Student: The target is futalosine hydrolase from Bacteroidota: MQILLVSATIFEVAPTLNWLEEHFTVNELGVSQQKDLSVFPLITGVGSVATAFHVGQFLAQNQPDLAINAGIAGAFDRNFQLGDVLNVTTERFGDLGVEEADGRFTDLFELGLLEKNTPPFVNGLLRNPAGDQGSFLPPANGLTVNKVHGSPVSIAAIQAKYPDAQVESMEGAAFFYACLLAKIPFLEIRSLSNYVEARDREKWNIPLAINNLNRTLIAMLETFTNE

The starting minibinder is: MDDELLDEAVDSLANYLKPPDFSKKQERLFRLLIKFLLKSFRDNGEAGSYFVKKVIREIESLSEEEREKLSEDVKRAVKYLKELEERR

Here is the predicted structure of the unmutated complex.
């Protein structure tokens, strides 16, 4: 079994990478191997451009059995708690479009620049086919942005436009897009470091989010190793 | 013994929950994910709690007629999940 482990930063997955170094044989290409399980870590850099490029390039030359996008995220949905580890089952680009003269956002599909059912999109959403089967972690709908929301006005506007969006990240839709086009099975696992609100970093809990994310990843990889 | 009960429950739930159009590769991945969740839940981890509670609720929401149509291995798997929940 071959797993592509994707993250925007080493920081977010360092505990998992260290665990792989201790329990797997790491070759010169950075592939971690134990029994019949191979794990390839791919650190893309932050954002949709870096993610789509590096994941797309890898998937053009390799066919992993599973790709996992792992990282932290912000929550719109107040029913989630910081440190929750979620299975993101849908993604949407939240800032592809135009800002109208009155400040409204008109997205790519509303403009007619892309038809909303053009593959891999279904009604403007990127869906994980496996996620439709009663998600294995608490499910969440993702929103992918190039600029995270931090003002009450912009937060209210984006929530009114995409009321189903529950979490925010900078990579998820690009990851979904690349995997869906390559027809590679995938998961997006996000732990919550903060709520999407007026920016106040003292309310964030990045250490908790990273700890819980990596415990989940290690437990999953350990189970897969013993198969 | 406990590993055997876990593996039996994994197989029963994977077969019950899988979409009818899964390939053998998709079935293998689906089974491994369920095994990860049940192991996490048994071992007092957080990852399996959502899945286990969801499966129990879905089975309990079935009518009596629908529950009688469940295979015996699915009934045993749900009993095992409830026993794990009680031990936590």
């Amino acid at each position: 079994m071959q797993i592509l482990l994707v993250s925007a930063t080493i920081f977010e997955v360092a505990p998992t990478l260290n665990w792989l170094e201790e329990h797997f044989t790491v070759n010169e290409l950075g592939v971690s191997q134990q029994k019949d399980l191979s794990v390839f870590p791919l650190i893309t850099g932050v954002g949709s451009v870096a993610t789509a490029f590096h994941v797309g390039q890898f998937l053009a030359q390799n066919q992993p059995d599973l790709a996992i996008n792992a990282g932290i995220a912000g929550a719109f949905d107040r029913n989630f708690q910081l440190g929750d580890v979620l299975n993101v089952t849908t993604e949407r680009f939240g800032d592809l479009g135009v800002e109208e003269a009155d400040g409204r956002f008109t997205d790519l599909f509303e403009l007619g620049l892309l038809e909303k059912n053009t593959p891999p999109f279904v009604n403007g959403l990127l869906r994980n086919p496996a996620g439709d089967q009663g998600s294995f972690l608490p499910p969440a709908n993702g929103l992918t942005v190039n600029k995270v929301h931090g003002s009450p006005v912009s937060i209210a506007a984006i929530q009114a436009k995409y009321p189903d969006a529950q979490v925010e990240s900078m990579e998820g839709a690009a990851f979904f897009y690349a995997c869906l086009l390559a027809k590679i099975p995938f998961l997006e696992i996000r732990s919550l470091s903060n709520y999407v609100e007026a920016r106040d970093r003292e309310k964030w809990n990045i250490p908790l989010a990273i700890n819980n994310l990596n415990r989940t990843l290690i437990a999953m990889l350990e189970t897969f190793t013993n198969e | 013994m406990d590993d055997e009960l876990l593996d039996e429950a994994v197989d029963s739930l994977a077969n019950y929950l899988k979409p009818p159009d899964f390939s053998k590769k998709q079935e293998r991945l689906f089974r491994l994910l369920i095994k990860f969740l049940l192991k996490s839940f048994r071992d007092n981890g957080e990852a399996g709690s959502y899945f286990v509670k969801k499966v129990i609720r879905e089975i309990e929401s079935l009518s009596e007629e629908e529950r009688e149509k469940l295979s015996e291995d699915v009934k045993r798997a749900v009993k095992y999940l409830k026993e794990l929940e009680e031990r936590r």

Tutor: All structures and effects here are computed predictions about the interface, not measurements.

Student: The binder's loop residue Ala47 grazes the target's Phe136 and Leu137. Does A47F make a better binder?

Tutor: No, it is predicted to be poorer. Phe47 packs against the target's Arg215, Thr216 and Ala219, but the ring may be too bulky to sit comfortably there.

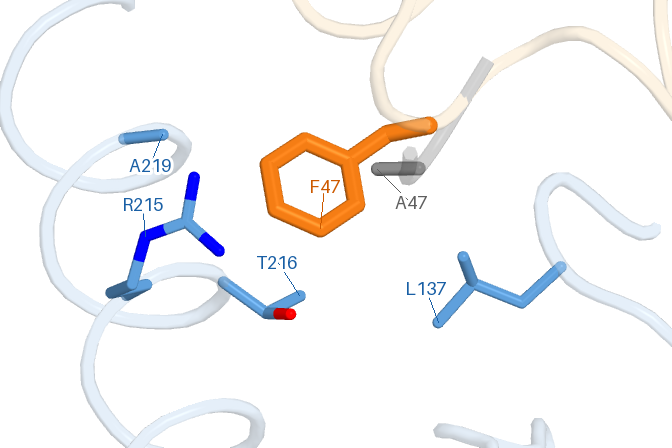
A47F near the target's Arg215, Thr216 and Ala219, with the old side chain gray, the new orange and target residues blue. Only one of the repeated predictions is pictured each time, with dashes for its possible hydrogen bonds; the discussion ignores those that don't recur across predictions.

Student: Lys39 brushes the target's Thr223, and Tyr50 lies against its Leu137, Pro138 and Pro139. Does K39M/Y50N improve affinity?

Tutor: No, predicted affinity drops sharply, and no reliable pose emerges. Losing an aromatic ring from that nonpolar loop probably hurts, though the substitutions cannot be separated.

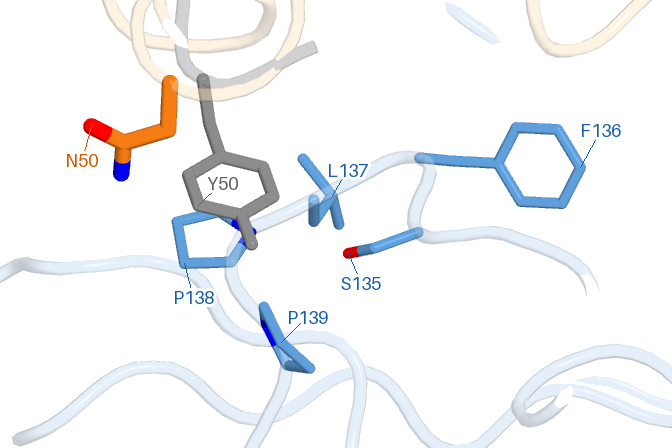
Y50N beside target residues Ser135 through Pro139.

Student: With Y50W/K54R, does binding go down? Tyr50 covers that same loop, while Lys54 skims the target's Gly134 and Ser135.

Tutor: No, predicted binding goes up, making this the running best. Trp50 also reaches the target's Phe136, and Arg54 hydrogen-bonds to the backbone of its Gln133 and Ser135. The broader ring, the guanidinium group or both may help.

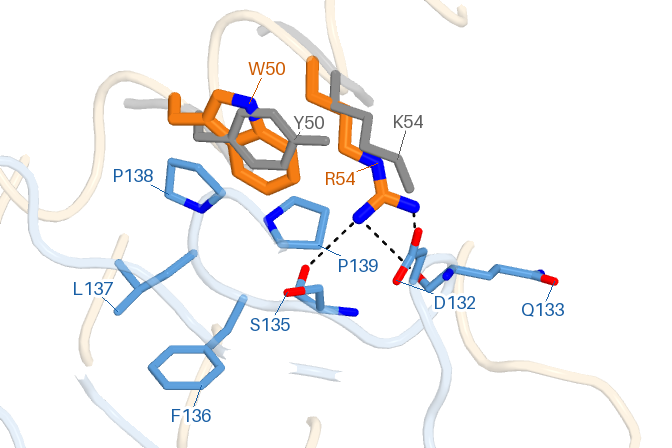
Y50W/K54R along target residues Gln133 and Ser135 through Pro139.

Student: Phe22 rests on the target's Ala130, and Arg28 has no steady partner on the target. Does F22A/R28E favour binding?

Tutor: It disfavours binding in the prediction. Neither new residue holds a target contact, and the binder's Pro19 and Phe30 leave the target's Gly134. Phe22 may brace that region, but the charge reversal could also matter.

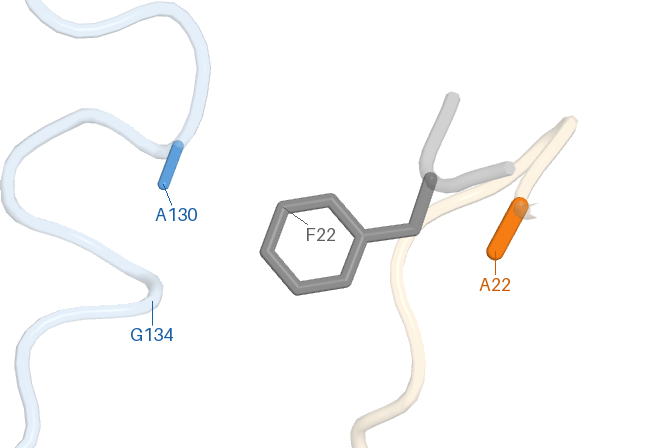
F22A near the target's Ala130 and Gly134.

Student: Phe36, in the binder's second helix, packs against the target's Phe136, Thr216, Ala219, Met220 and Thr223. Does F36W beat the running best?

Tutor: No, it is a poorer binder as modelled. Trp36 trades the target's Phe136 for Leu137, and the binder's Pro19 and Phe22 lose their packing. The larger ring may shift the binder.

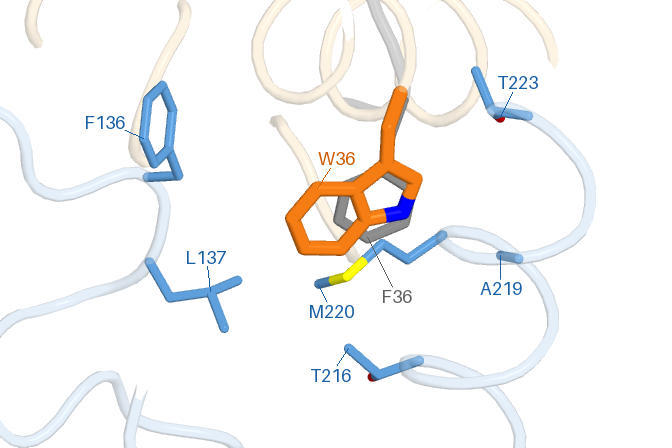
F36W among the target's Phe136, Leu137, Met220 and Thr223.

Student: Phe30 lies on the target's Gly134. Does F30H improve affinity?

Tutor: No, computed affinity drops. His30 hardly reaches that glycine, whose exposed backbone is probably better covered by a larger, less polar ring.

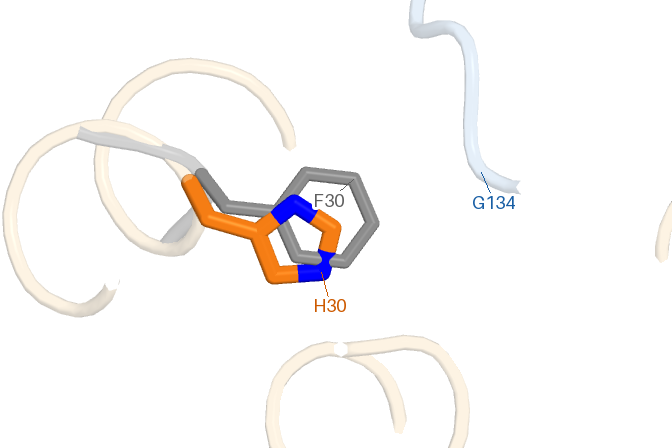
F30H beside the target's Gly134.

Student: Gln26 grazes the target's Pro129 and Ala130, and Arg28 has no steady contact. Does binding fall with Q26L/R28E?

Tutor: Yes, predicted binding falls steeply, with no dependable pose. Those sparse contacts do not explain it. Both designs with Glu28 fare worse, but neither isolates it.

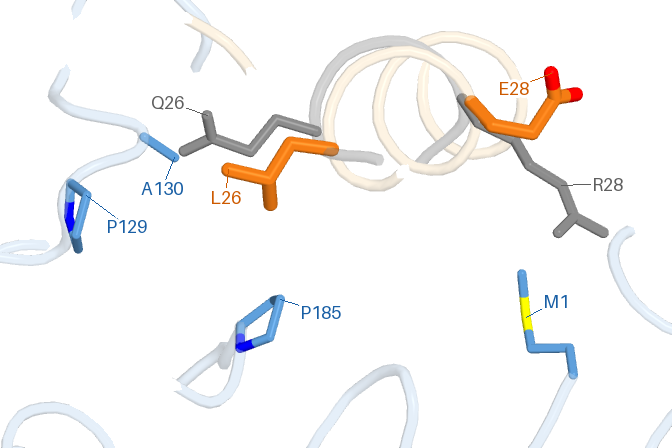
Q26L/R28E near the target's Met1, Pro129, Ala130 and Pro185.

Student: Leu29 packs against the target's Leu66 and Phe224. Does L29I favour binding?

Tutor: It favours predicted binding and joins the running best. Ile29 keeps only Leu66, while the binder's Arg28 now meets the target's Met1. The branched shape may fit better, though the contacts give no clear reason.

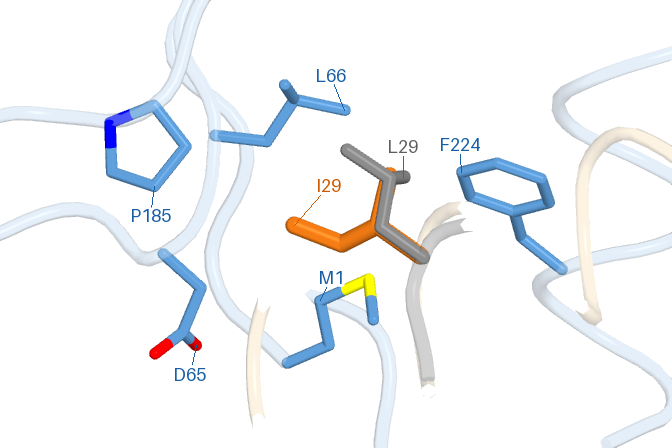
L29I near the target's Met1, Leu66 and Phe224.

Student: Phe36 still sits between the target's Phe136 and the helix carrying Met220. With Ile29 present, does F36W give a better binder?

Tutor: No, a poorer one is predicted. Trp36 keeps the same partners, but the binder's Leu33 and Lys35 lose the target's Leu187 and Thr223, respectively, suggesting that its bulk displaces neighbours.

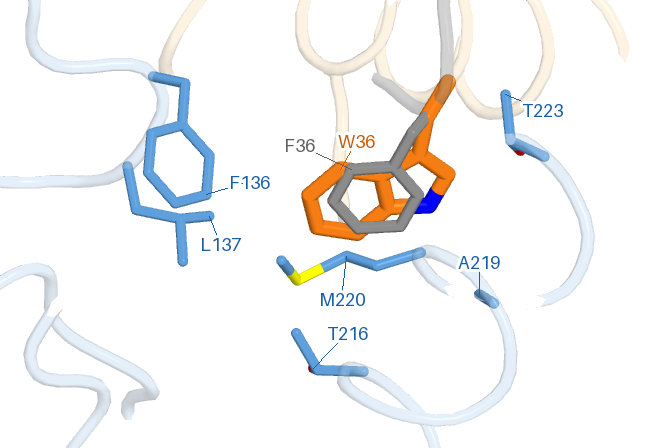
F36W between the target's Phe136 and Met220.

Student: Leu32 packs against the target's Met1, Phe224 and Glu227, one helical turn from Phe36 and its site by the target's Met220. Does L32T/F36L improve affinity?

Tutor: No, expected affinity plunges, and the pose becomes uncertain. Shrinking both side chains probably leaves the hydrophobic centre underfilled.

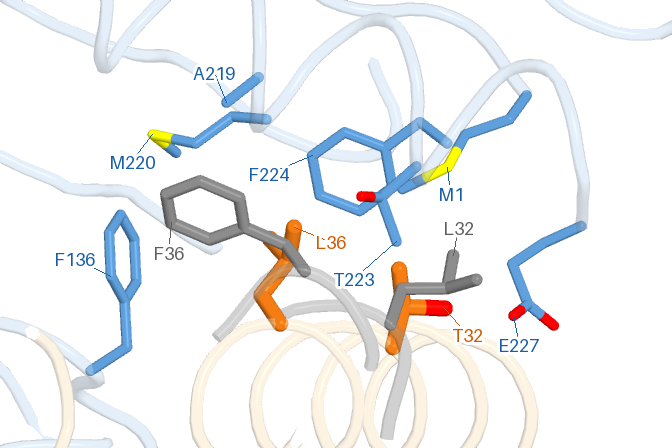
L32T/F36L facing the target's Met1, Phe136, Met220 and Phe224.

Student: Ile29 rests on the target's Leu66. Does binding go down with I29R?

Tutor: Yes, far down in the prediction, with no trustworthy pose. A long, charged side chain probably suits this nonpolar spot poorly, even with the target's Asp65 nearby.

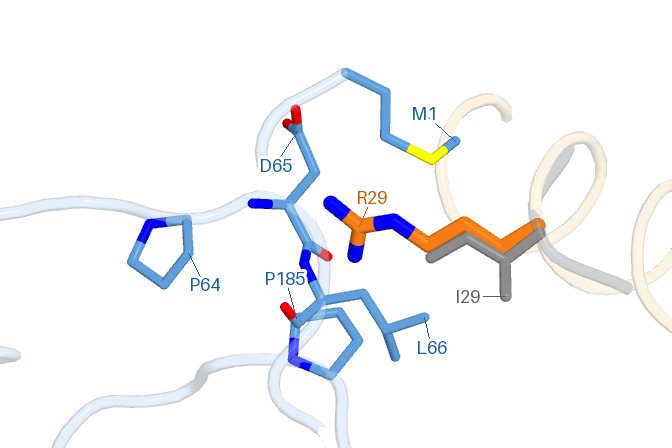
I29R laid onto the earlier design's pose, near the target's Asp65, Leu66 and Pro185.

Student: Leu17's backbone hydrogen-bonds to the target's Gln133, and Leu32 covers its Met1, Phe224 and Glu227. Does L17Y/L32G favour binding?

Tutor: It strongly disfavours modelled binding. Tyr17 loses the hydrogen bond, and Gly32 makes only glancing contact. Glycine removes hydrophobic surface and may loosen the helix, though either substitution could be responsible.

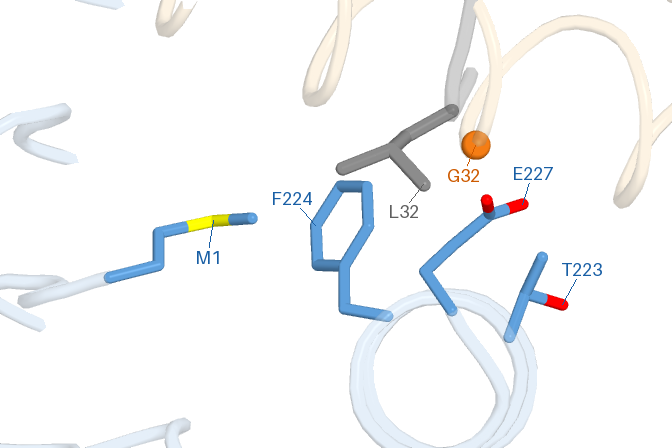
L32G opposite the target's Met1, Phe224 and Glu227.

Student: Gln26 skims the target's Pro129, and Leu37 packs against its Phe136. Is the Q26I/L37F design a better binder?

Tutor: No, it is predicted to be much poorer. Ile26 reaches the target's Pro185 and Phe37 adds its Leu137, but the binder's Leu32 and Leu33 lose the target's Met1 and Leu187, respectively. The new packing may pull the helix out of position.

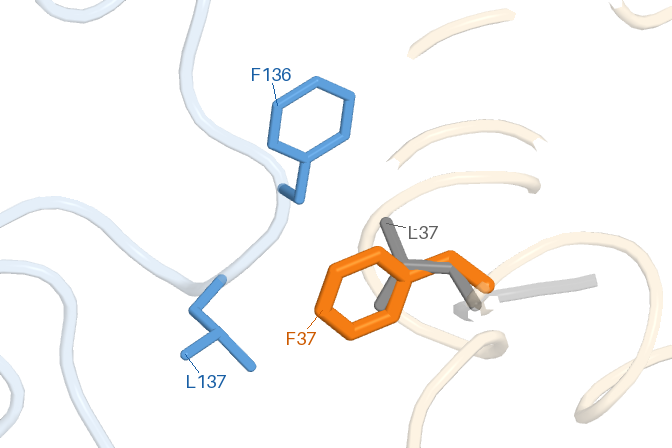
L37F beside the target's Phe136 and Leu137.

Student: Ala47 just brushes the target's Leu137. Does A47I improve affinity?

Tutor: Yes, predicted affinity improves, so the running best gains Ile47. It lightly touches the target's Arg215, Thr216 and Ala219, and the binder's Lys25 picks up the target's Pro185. Isoleucine perhaps fills space without the crowding of phenylalanine.

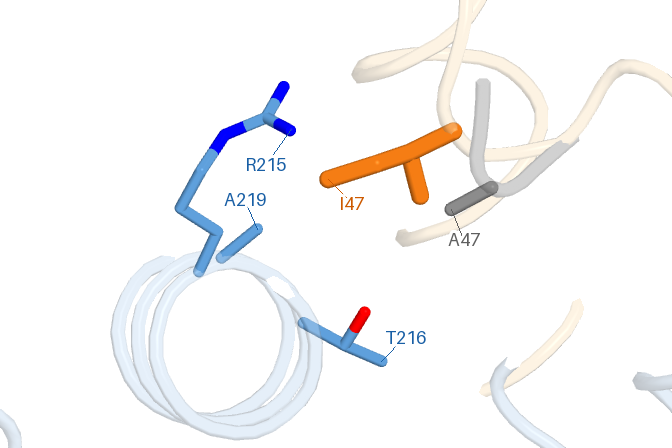
A47I near the target's Arg215, Thr216 and Ala219.

Student: Phe36 now contacts the target's Phe136, Ala219, Met220 and Thr223. Alongside Ile47, does F36W lower binding?

Tutor: Yes, computed binding goes down markedly. Trp36 adds the target's Leu137 and Thr216, yet the binder's Lys25 and Ile29 leave the target's Pro185. Extra contact here seems to cost fit elsewhere.

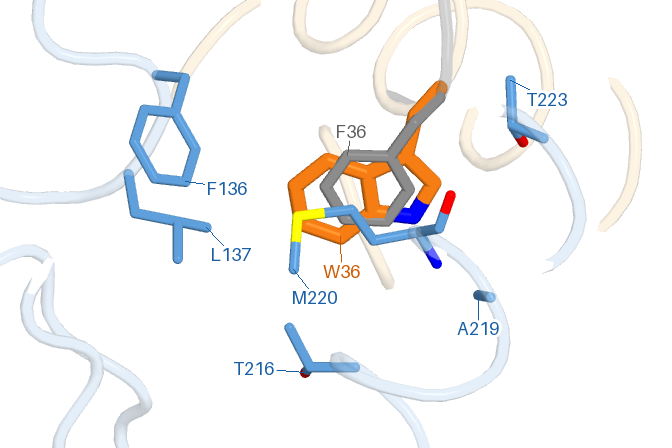
F36W near the target's Phe136, Leu137, Thr216 and Met220.

Student: Phe36 and Leu37 both press on the target's Phe136. Does F36W/L37A favour binding?

Tutor: It disfavours predicted binding. Trp36 again spreads onto the target's Leu137 and Thr216, while Ala37 scarcely reaches its Phe136. The setback is milder than with tryptophan alone, so alanine may relieve some crowding.

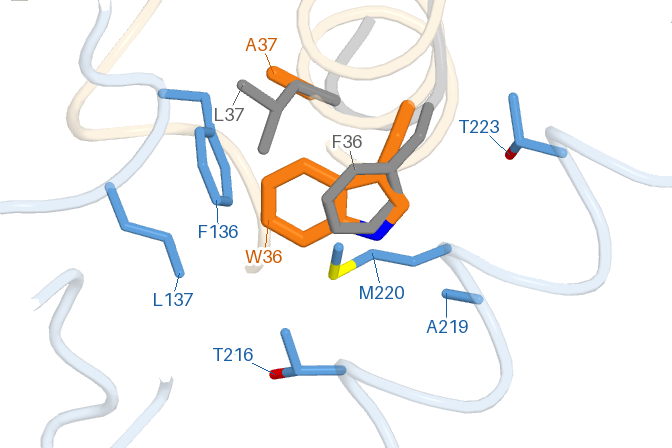
F36W/L37A beside the target's Phe136, Leu137 and Thr216.

Student: Ile59 has no steady target contact, while Phe36 occupies its site by the target's Phe136 and Met220. Does F36W/I59V beat the running best?

Tutor: No, the prediction is a far poorer binder. Val59 also lacks a steady contact, Trp36 spreads as before, and the binder's Pro19 loses the target's Gln133. Tryptophan is the likely cause, since it does similar harm alone.

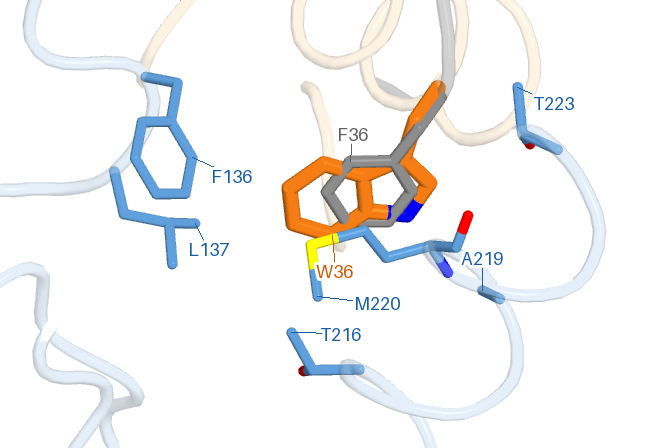
F36W among the target's Phe136, Leu137, Thr216 and Met220.

Student: Which design is best overall?

Tutor: The one carrying L29I/A47I/Y50W/K54R, predicted to bind far better than the start, with a confidently modelled interface: MDDELLDEAVDSLANYLKPPDFSKKQERIFRLLIKFLLKSFRDNGEIGSWFVKRVIREIESLSEEEREKLSEDVKRAVKYLKELEERR

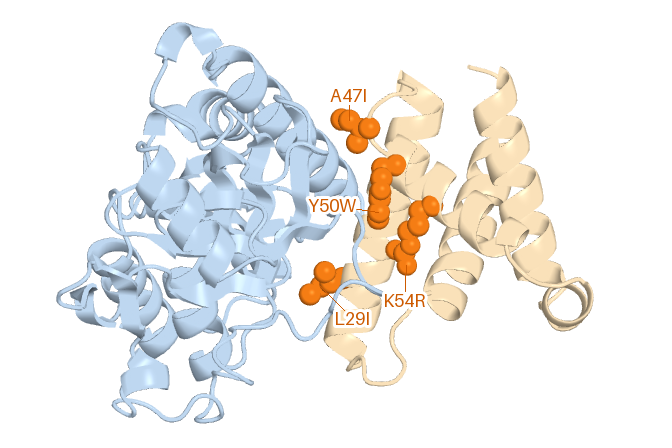
The final complex, with the target pale blue, the binder pale orange and changed side chains as orange spheres.

Student: What does this target want from a binder?

Tutor: The predictions favour a hydrophobic helical face, with the binder's Ile29, Leu32, Leu33, Phe36 and Leu37 covering the target's Met1, Leu66, Phe136, Leu187, Met220 and Phe224. Shape matters: isoleucine is preferred at binder positions 29 and 47, and phenylalanine at 36.

Along the target's loop from Ala130 to Pro139, they favour aromatic rings at binder positions 22, 30 and 50, with Trp50 accompanied by Arg54 bonding to the target's backbone. At the edges, the binder's Lys25, Lys35 and Glu46 form modelled salt bridges with the target's Asp65, Glu227 and Arg215, respectively.

They argue against tryptophan at binder position 36, phenylalanine at 47, arginine at 29 and histidine at 30. Shrinking Leu32 or Tyr50 also looks risky, although that evidence comes only from paired substitutions.